# Designing a minibinder against general transcription factor II-I

The target was general transcription factor II-I from Amniota, possibly a single domain of the protein. Its binding site consisted of helices and nearby loops, with many basic side chains around an exposed tyrosine.

Target sequence: GSSGSSGDDNERLSKVEKARQLREQVNDLFSRKFGEAIGMGFPVKVPYRKITINPGCVVVDGMPPGVSFKAPSYLEISSMRRILDSAEFIKFTVIRPFPGLVINNQLVSGPSSG

Starting 76-residue minibinder: GEEEEDLPDEALKARYEKLKKIVEKKFKKLKKKKGGKLTSKEKSKFADEIIDKYAPKVPEKYEMDFGDILFEIREQ

Predicted complex (target, then binder):
């Protein structure tokens, strides 16, 4: 028997859980690639709205044909699967920083030494 | 400057539920206008319009829930 074979909503819950898993995986992928693009050695939270409203500042390459860049919560399952299949080709390029973007090789937080 | 971080959980939930009702009402009206069924293209167009107009207003803690609503619409 498959897990969750009981209950009327089992198939619906499984689809929602799959969608949430894909959203997490795509978000992790984008965070890793974005972190690389801004010079970090670790994944960095992607500012999806700022990238979307500033299309000349950060460019996303390697997206599957017909798939628009947006927050994973709003992507279709088929689009997320295609993104994950093309993960090696996903690349963020910072053309020009926008306000609130950090581009240092390393972010140092602490008191000022001056 | 948005004030969403200062609101109590009940106020954020109320704001989200108001948005949810608006989307559900708009979808119901669209279905009625189209005779009760929509093509996959029409559902995707509706979802994209809702995202463009309302996603910026959704509290961050409800972003995944809002995505679930759009997912459900696309699956119908």
């Amino acid at each position: 028997g498959s897990s969750g074979s009981s209950g009327d909503d089992n198939e619906r819950l499984s689809k929602v859980e799959k969608a949430r898993q894909l959203r997490e995986q795509v978000n992790d992928l984008f965070s890793r690639k974005f972190g690389e693009a801004i010079g970090m050695g670790f994944p960095v939270k992607v500012p999806y709205r700022k990238i979307t409203i500033n299309p000349g500042c950060v460019v996303v390459d390697g997206m599957p044909p017909g798939v628009s860049f947006k927050a994973p919560s709003y992507l279709e399952i088929s689009s997320m699967r295609r993104i994950l299949d093309s993960a090696e080709f996903i690349k963020f390029t910072v053309i020009r920083p926008f306000p609130g973007l950090v581009i240092n090789n390393q972010l140092v937080s602490g008191p000022s030494s001056g | 400057g948005e004030e969403e971080e200062d609101l109590p959980d009940e106020a954020l939930k109320a704001r989200y539920e108001k948005l949810k009702k608006i989307v559900e009402k708009k979808f119901k009206k669209l279905k009625k206008k189209k005779g009760g069924k929509l093509t996959s293209k029409e559902k995707s167009k509706f979802a994209d319009e809702i995202i463009d107009k309302y996603a910026p207003k959704v509290p961050e803690k409800y972003e995944m829930d809002f995505g679930d609503i759009l997912f459900e619409i696309r699956e119908q």

The binder faced the site mainly with its third and fourth helices. All structures and outcomes here were computed, and none was measured in the laboratory.

## 1. L7E

Binder Leu7, in a loop, had no lasting contact with the target. The variant scored level with the starting design and was set aside. Glu7 made no steady contact either, so its charge probably had nothing to act on.

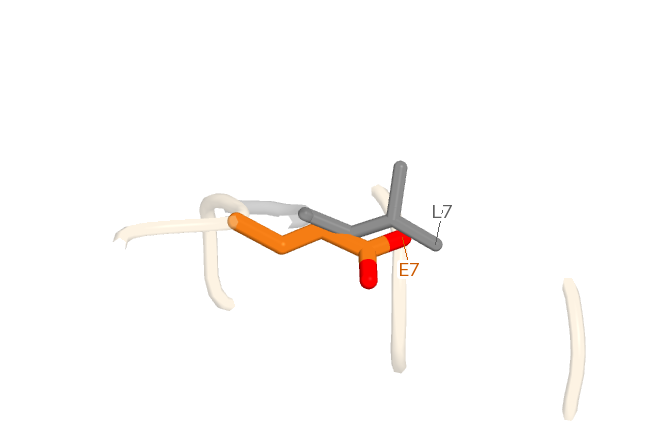
L7E, with the old side chain gray and the new one orange; target residues, blue in the close-ups, are too distant to appear. Here and below, any dashes link polar atoms that lie close in one sampled model; only those that persist from model to model count as bonds in the text.

## 2. A55V/E63L/G67N/F71E

Binder Ala55 and Glu63 lay against target Tyr74, the Gly67 backbone hydrogen-bonded to target Arg23, and Phe71 rested on target Lys15, Val16 and Ile77. Computed binding went down. No reliable pose emerged, and no single replacement could be blamed.

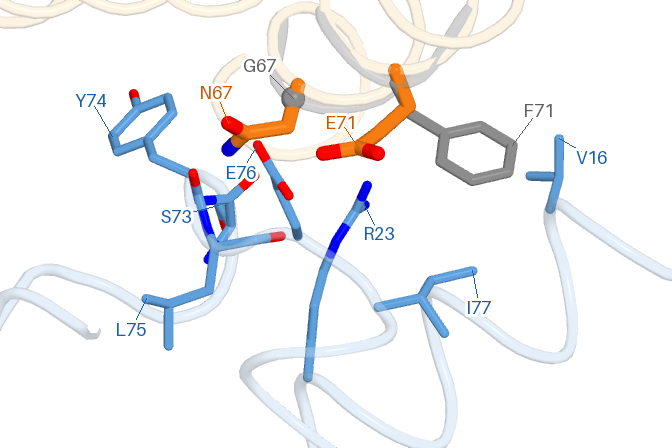
F71E and G67N with target Val16, Arg23, Tyr74 and Ile77.

## 3. S44R

Ser44, on binder helix 3, only grazed target Glu76. The variant tied with the running best in silico and was not kept. Arg44 formed a salt bridge with Glu76, but an exposed ion pair may gain little over contact with water.

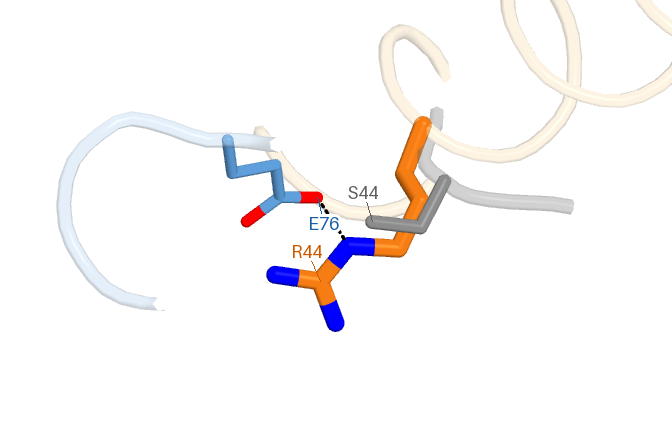
S44R with target Glu76.

## 4. I51L

Ile51, on binder helix 3, packed against target Tyr74. Leucine underperformed in silico, and its complex could not be placed confidently. Since the two residues are isomers, the likely problem was shape: leucine branches farther from the backbone.

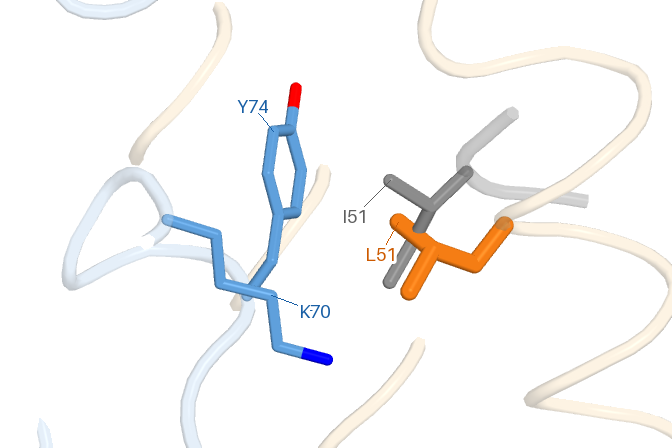
I51L with target Lys70 and Tyr74.

## 5. D68Q

Asp68, on binder helix 4, formed salt bridges with target Arg20 and Arg23. The replacement was expected to hurt. Gln68 kept only a hydrogen bond to Arg23, while binder Met64 and Asp65 lost Arg20 and Gly67 lost Arg23. A new bridge from binder Glu5 to target Arg49 did not compensate. The negative charge probably held this arginine patch against the helix.

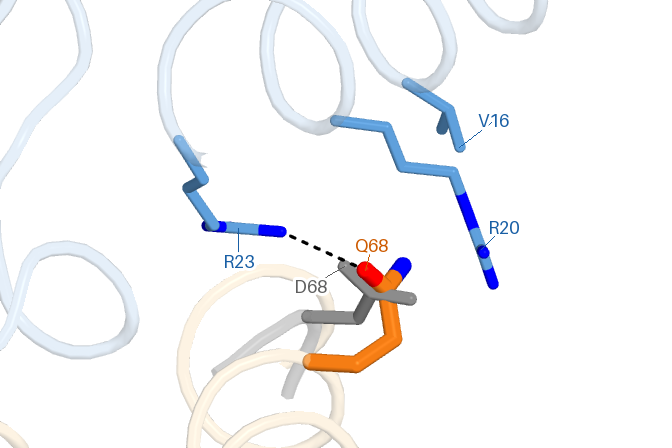
D68Q with target Val16, Arg20 and Arg23.

## 6. D48E/E63R/M64I/F71M

Binder Asp48 paired with target Lys70, Glu63 touched target Tyr74, Met64 touched target Arg20, and Phe71 covered the target patch around Val16. This variant scored far below the running best and gave no dependable pose. Swapping an acid for arginine near a basic surface may have contributed.

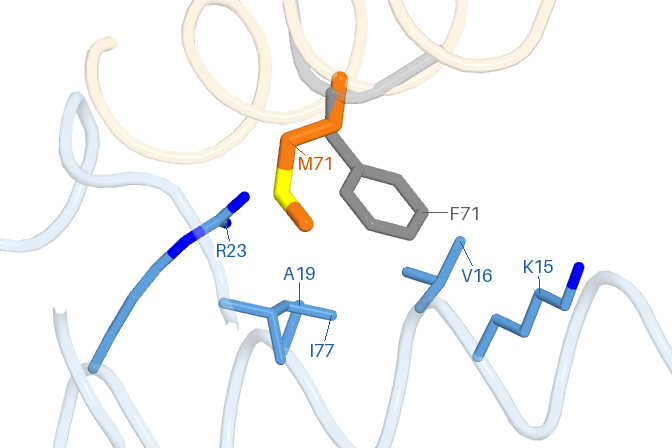
F71M with target Lys15, Val16, Ala19 and Ile77.

## 7. A55S/E60L/D65V/D68F

Binder Ala55 touched target Tyr74, Glu60 paired with target Lys45, Asp65 with target Arg20, and Asp68 with both Arg20 and Arg23. Computed binding fell sharply, leaving the pose uncertain. Hydrophobic side chains cannot form these salt bridges, a plausible cause consistent with D68Q.

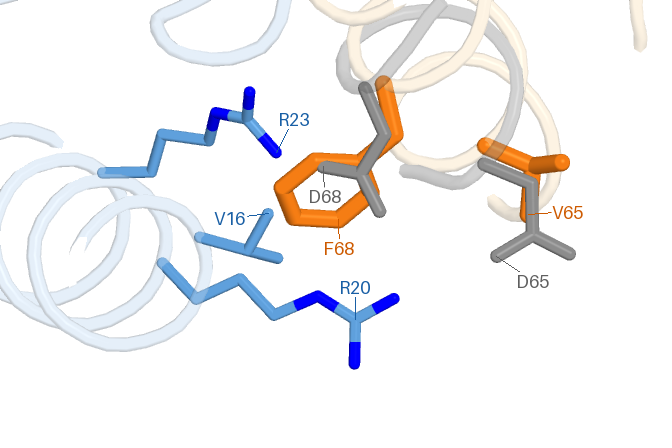
D68F and D65V with target Val16, Arg20 and Arg23.

## 8. A55Y/E63R/D65N/F71L

Binder Ala55 and Glu63 flanked target Tyr74, Asp65 bridged to target Arg20, and Phe71 contacted target Lys15, Val16 and Ile77. The variant underperformed badly in silico, with no trustworthy pose. Crowding at position 55 and lost negative charge were both possible reasons.

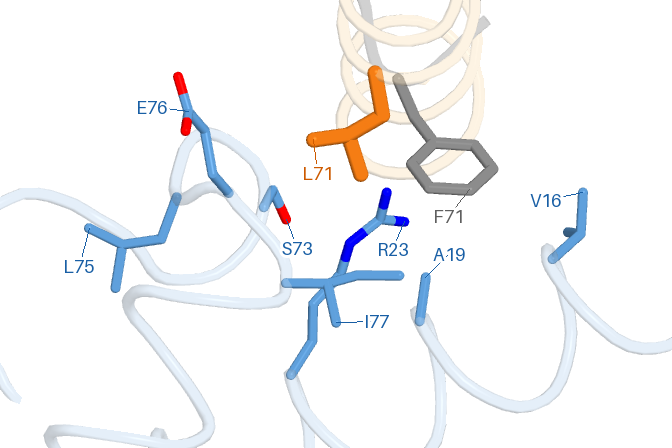
F71L with target Val16, Ala19, Arg23 and Ile77.

## 9. I51S

Binder Ile51, which rested on target Tyr74, became a small polar residue. Computed binding was essentially unchanged, and the running best stood. Ser51 still reached the ring, suggesting that hydrophobic bulk was dispensable here.

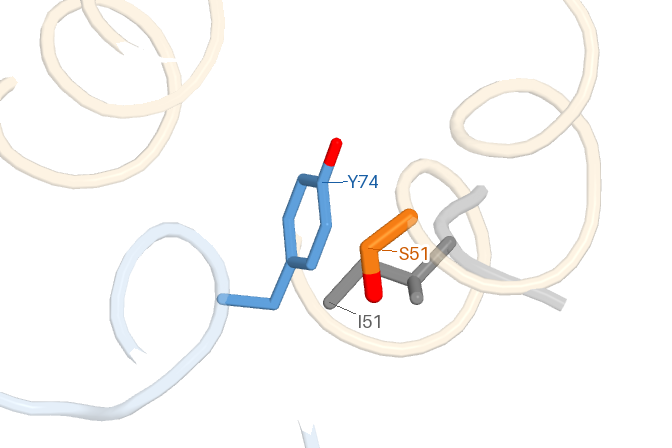
I51S with target Tyr74.

## 10. I51M/P56D/L70Y/E75Q

Binder Ile51 and Leu70 packed against target Tyr74, Pro56 brushed target Arg49, and Glu75 paired with target Lys15. Together the replacements were expected to hurt. The pose was unresolved, so crowding around Tyr74 and loss of the Lys15 bridge remained only candidate explanations.

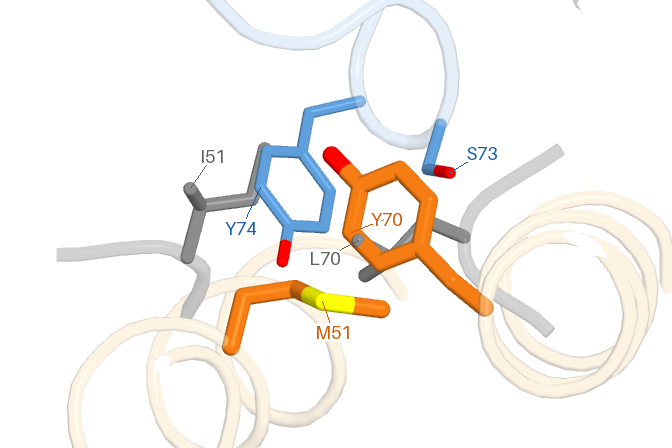
I51M and L70Y with target Ser73 and Tyr74.

## 11. D6G

Asp6, on binder helix 1, had no persistent target partner. Glycine was expected neither to help nor to hurt and was not retained. It too lacked steady contacts, which probably explained the tie.

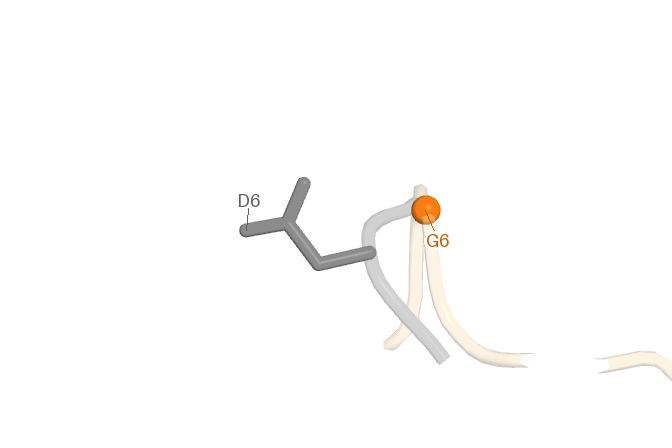
D6G, with no target residue near enough to draw.

## 12. I51A

Binder Ile51, beside target Tyr74, was trimmed to alanine. The variant scored on a par with the running best, still the starting design. Ala51 kept the ring contact, while binder Asp48 came near the like-charged target Glu76. As with serine, a short side chain seemed sufficient.

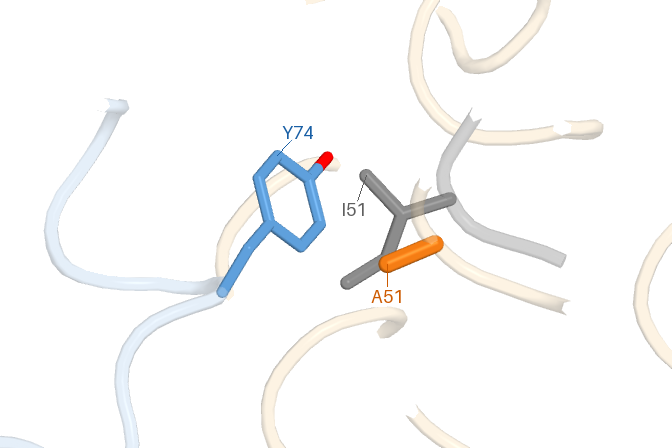
I51A with target Tyr74.

## 13. E63D/M64Q/R74L/E75D

On binder helix 4, Glu63 touched target Tyr74, Met64 touched target Arg20, and Glu75 paired with target Lys15. Binder Arg74 bridged to target Glu76 and hydrogen-bonded to the Tyr74 backbone, though it lay near the like-charged target Lys70. Computed binding dropped steeply, and no credible pose remained. Leucine could make neither of Arg74's polar bonds, and the shorter acids may have lacked reach.

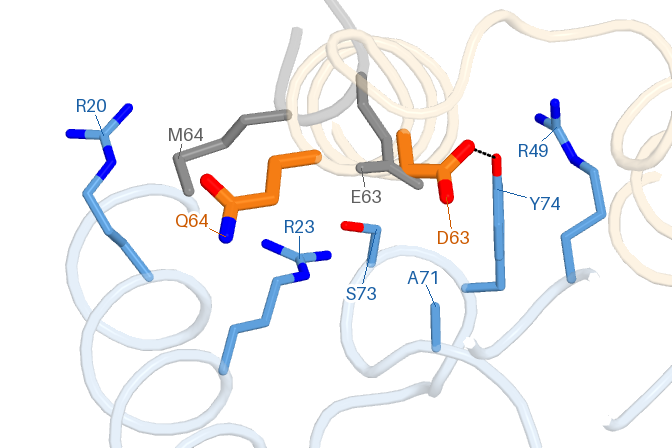
E63D and M64Q with target Arg20, Arg23, Ser73 and Tyr74.

## 14. G1S

Gly1, at the binder's N-terminus, made no stable target contact. The variant far outperformed the starting design in silico and became the running best.

Ser1 only skimmed target Arg49, but helix 4 changed partners. Binder Glu63 gained a backbone hydrogen bond with target Ser73, Arg74 bonded to the backbone of target Leu75, and Met64 moved from target Arg20 to Glu24. A shifted pose may have been responsible, since the serine's own contact did not explain so large a gain.

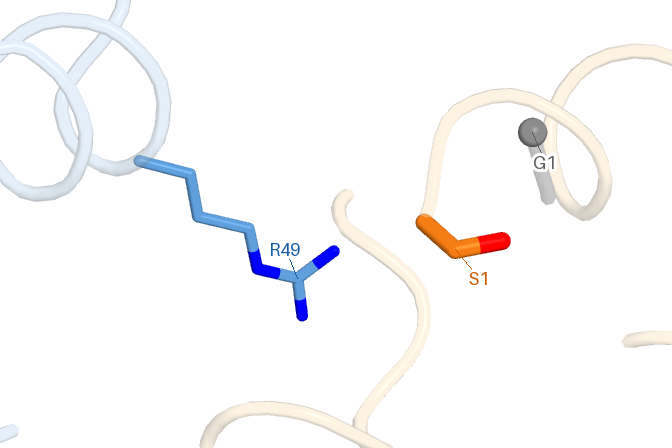
G1S with target Arg49.

## 15. M64F

Binder Met64 now packed against target Arg23 and Glu24, with a backbone hydrogen bond to Arg23. Phenylalanine scored below the running best. It preserved those contacts and added target Asn27, so the contacts did not account for the decline. A rigid ring may have fitted less well than flexible methionine.

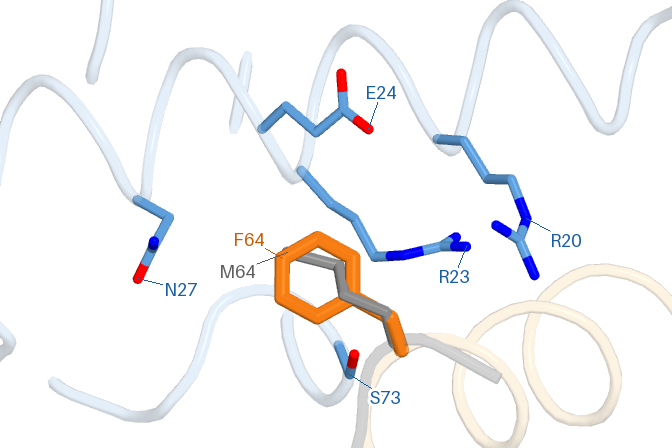
M64F with target Arg23, Glu24 and Asn27.

## 16. M64E

The same Met64, lying against target Arg23 and Glu24, became an acid. Computed binding went down. Glu64 formed a salt bridge with target Arg20, and binder Glu75 regained its bridge to target Lys15. However, binder Asp68 left target Val16, and the bonds to the target's Ser73 and Leu75 disappeared. In this setting, the new ion pairs apparently did not repay those losses.

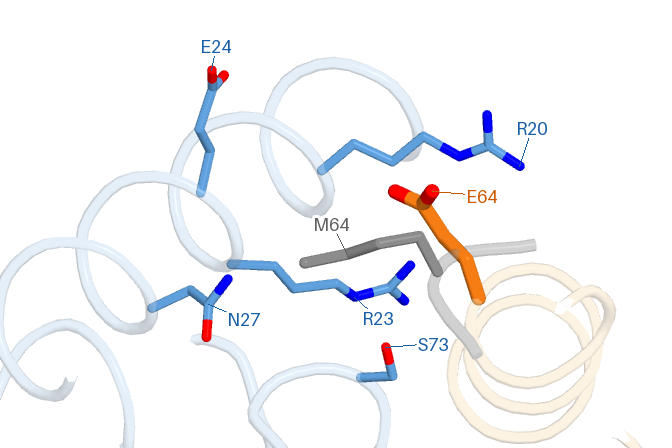
M64E with target Arg20, Arg23 and Glu24.

## 17. E63F

Binder Glu63 shared a backbone hydrogen bond with target Ser73. The replacement was expected to hurt considerably. Phe63 kept that bond, but binder Arg74 lost its bond to target Leu75. This hardly explained the size of the drop, though an acid may suit the basic surroundings better than a ring.

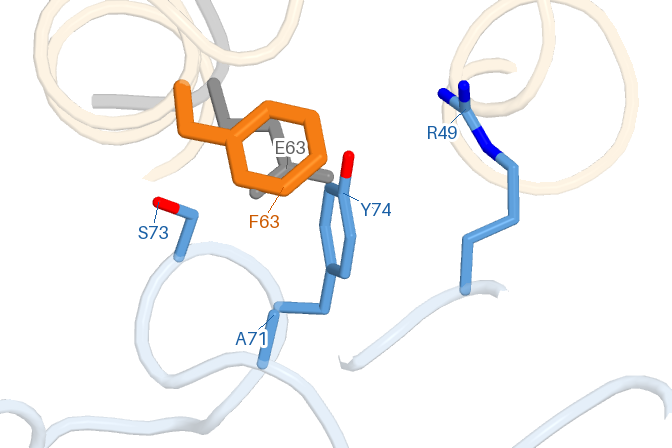
E63F with target Arg49, Ser73 and Tyr74.

## 18. E4Q/I51K/P56L/K57R

Binder Glu4 had no steady partner, Ile51 touched target Tyr74, and Pro56 and Lys57 grazed target Arg49. The variant scored well below the running best. Leu56 packed against Arg49, while Gln4 and Arg57 added nothing. Lys51 still met Tyr74 but sat near target Lys70, and the binder's hydrogen bonds from Met64 to Arg23 and from Arg74 to Leu75 were lost. Repulsion between the lysines was a plausible, untested cause.

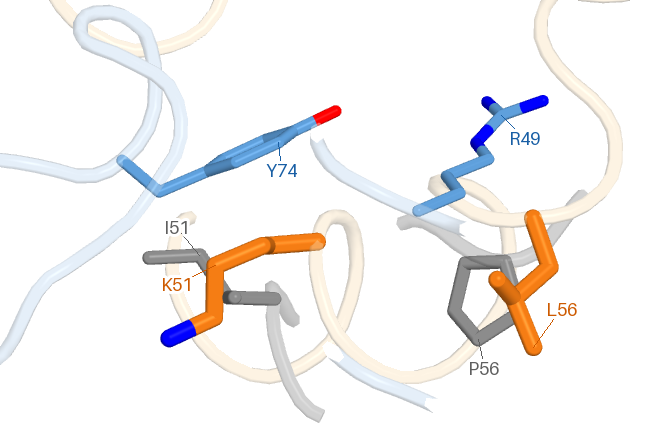
I51K and P56L with target Arg49 and Tyr74.

## 19. P56L/M64E/F71E/E72L

Binder Pro56 and Glu72 lightly touched target Arg49 and Val16, respectively. Met64 lay against target Arg23 and Glu24, and Phe71 covered target Lys15, Val16, Ala19 and Ile77. The variant outperformed the running best in silico and replaced it.

Leu56 packed against target Arg49, Thr52 and Ile53 and made a backbone hydrogen bond with Arg49. Glu64 touched target Arg20 and bridged to Arg23. Glu71 retained only Ile77, while Leu72 covered Val16. Binder Asp48 and Arg74 regained bridges to target Lys70 and Glu76, although the Ser73 and Leu75 bonds were lost. The leucines may have offset the missing ring, but no replacement could be credited individually, and M64E alone had scored below the same parent.

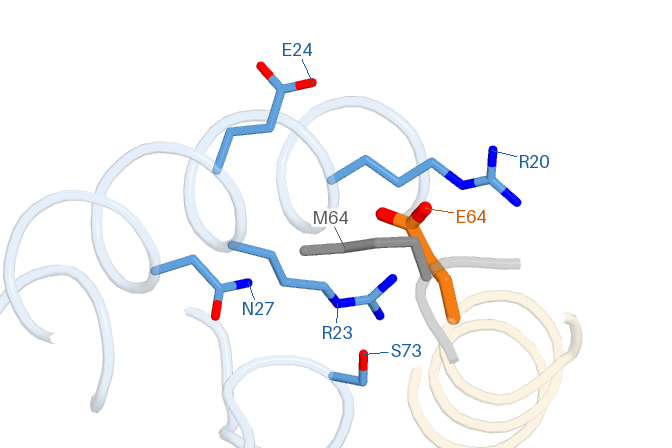
M64E with target Arg20, Arg23 and Glu24.

## The final design and what the target wants

The best design carried G1S/P56L/M64E/F71E/E72L. It scored far above the start and had a confidently predicted interface.

Final sequence: SEEEEDLPDEALKARYEKLKKIVEKKFKKLKKKKGGKLTSKEKSKFADEIIDKYALKVPEKYEEDFGDILELIREQ

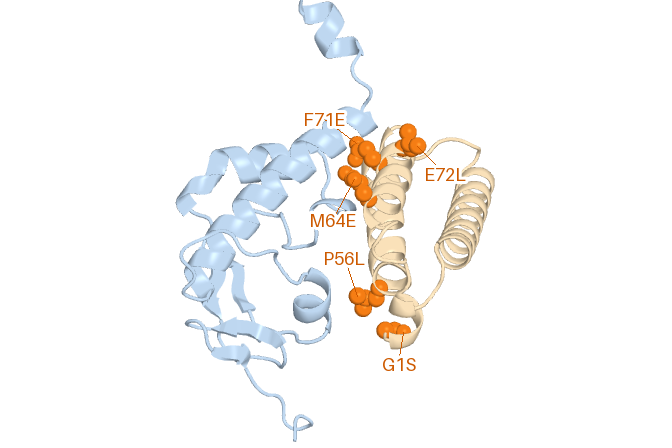
The final complex, with the target pale blue, the binder pale orange and side chains differing from the start as orange spheres.

The predictions favored acids facing the target's basic residues: binder Glu64, Asp65 and Asp68 at Arg20 and Arg23, Asp48 at Lys70, and Glu75 at Lys15. Single replacements supported keeping Asp68 and Glu63, whereas Glu64 was favored only in combination. Binder Arg74 supplied the opposite charge for target Glu76.

Target Tyr74 was enclosed by binder Ile51, Ala55, Glu63, Phe66 and Leu70, with position 51 also accepting serine or alanine. Leucines at 56 and 72 covered the target's Ile53 and Val16 patches in the best model. Ser1 was favored too, for unclear reasons.

The predictions argued against leucine at 51, phenylalanine at 63 or 64, and neutralizing Asp68. Less certainly, they discouraged positive charges near the target's basic residues. An extra contact alone did not guarantee better computed binding.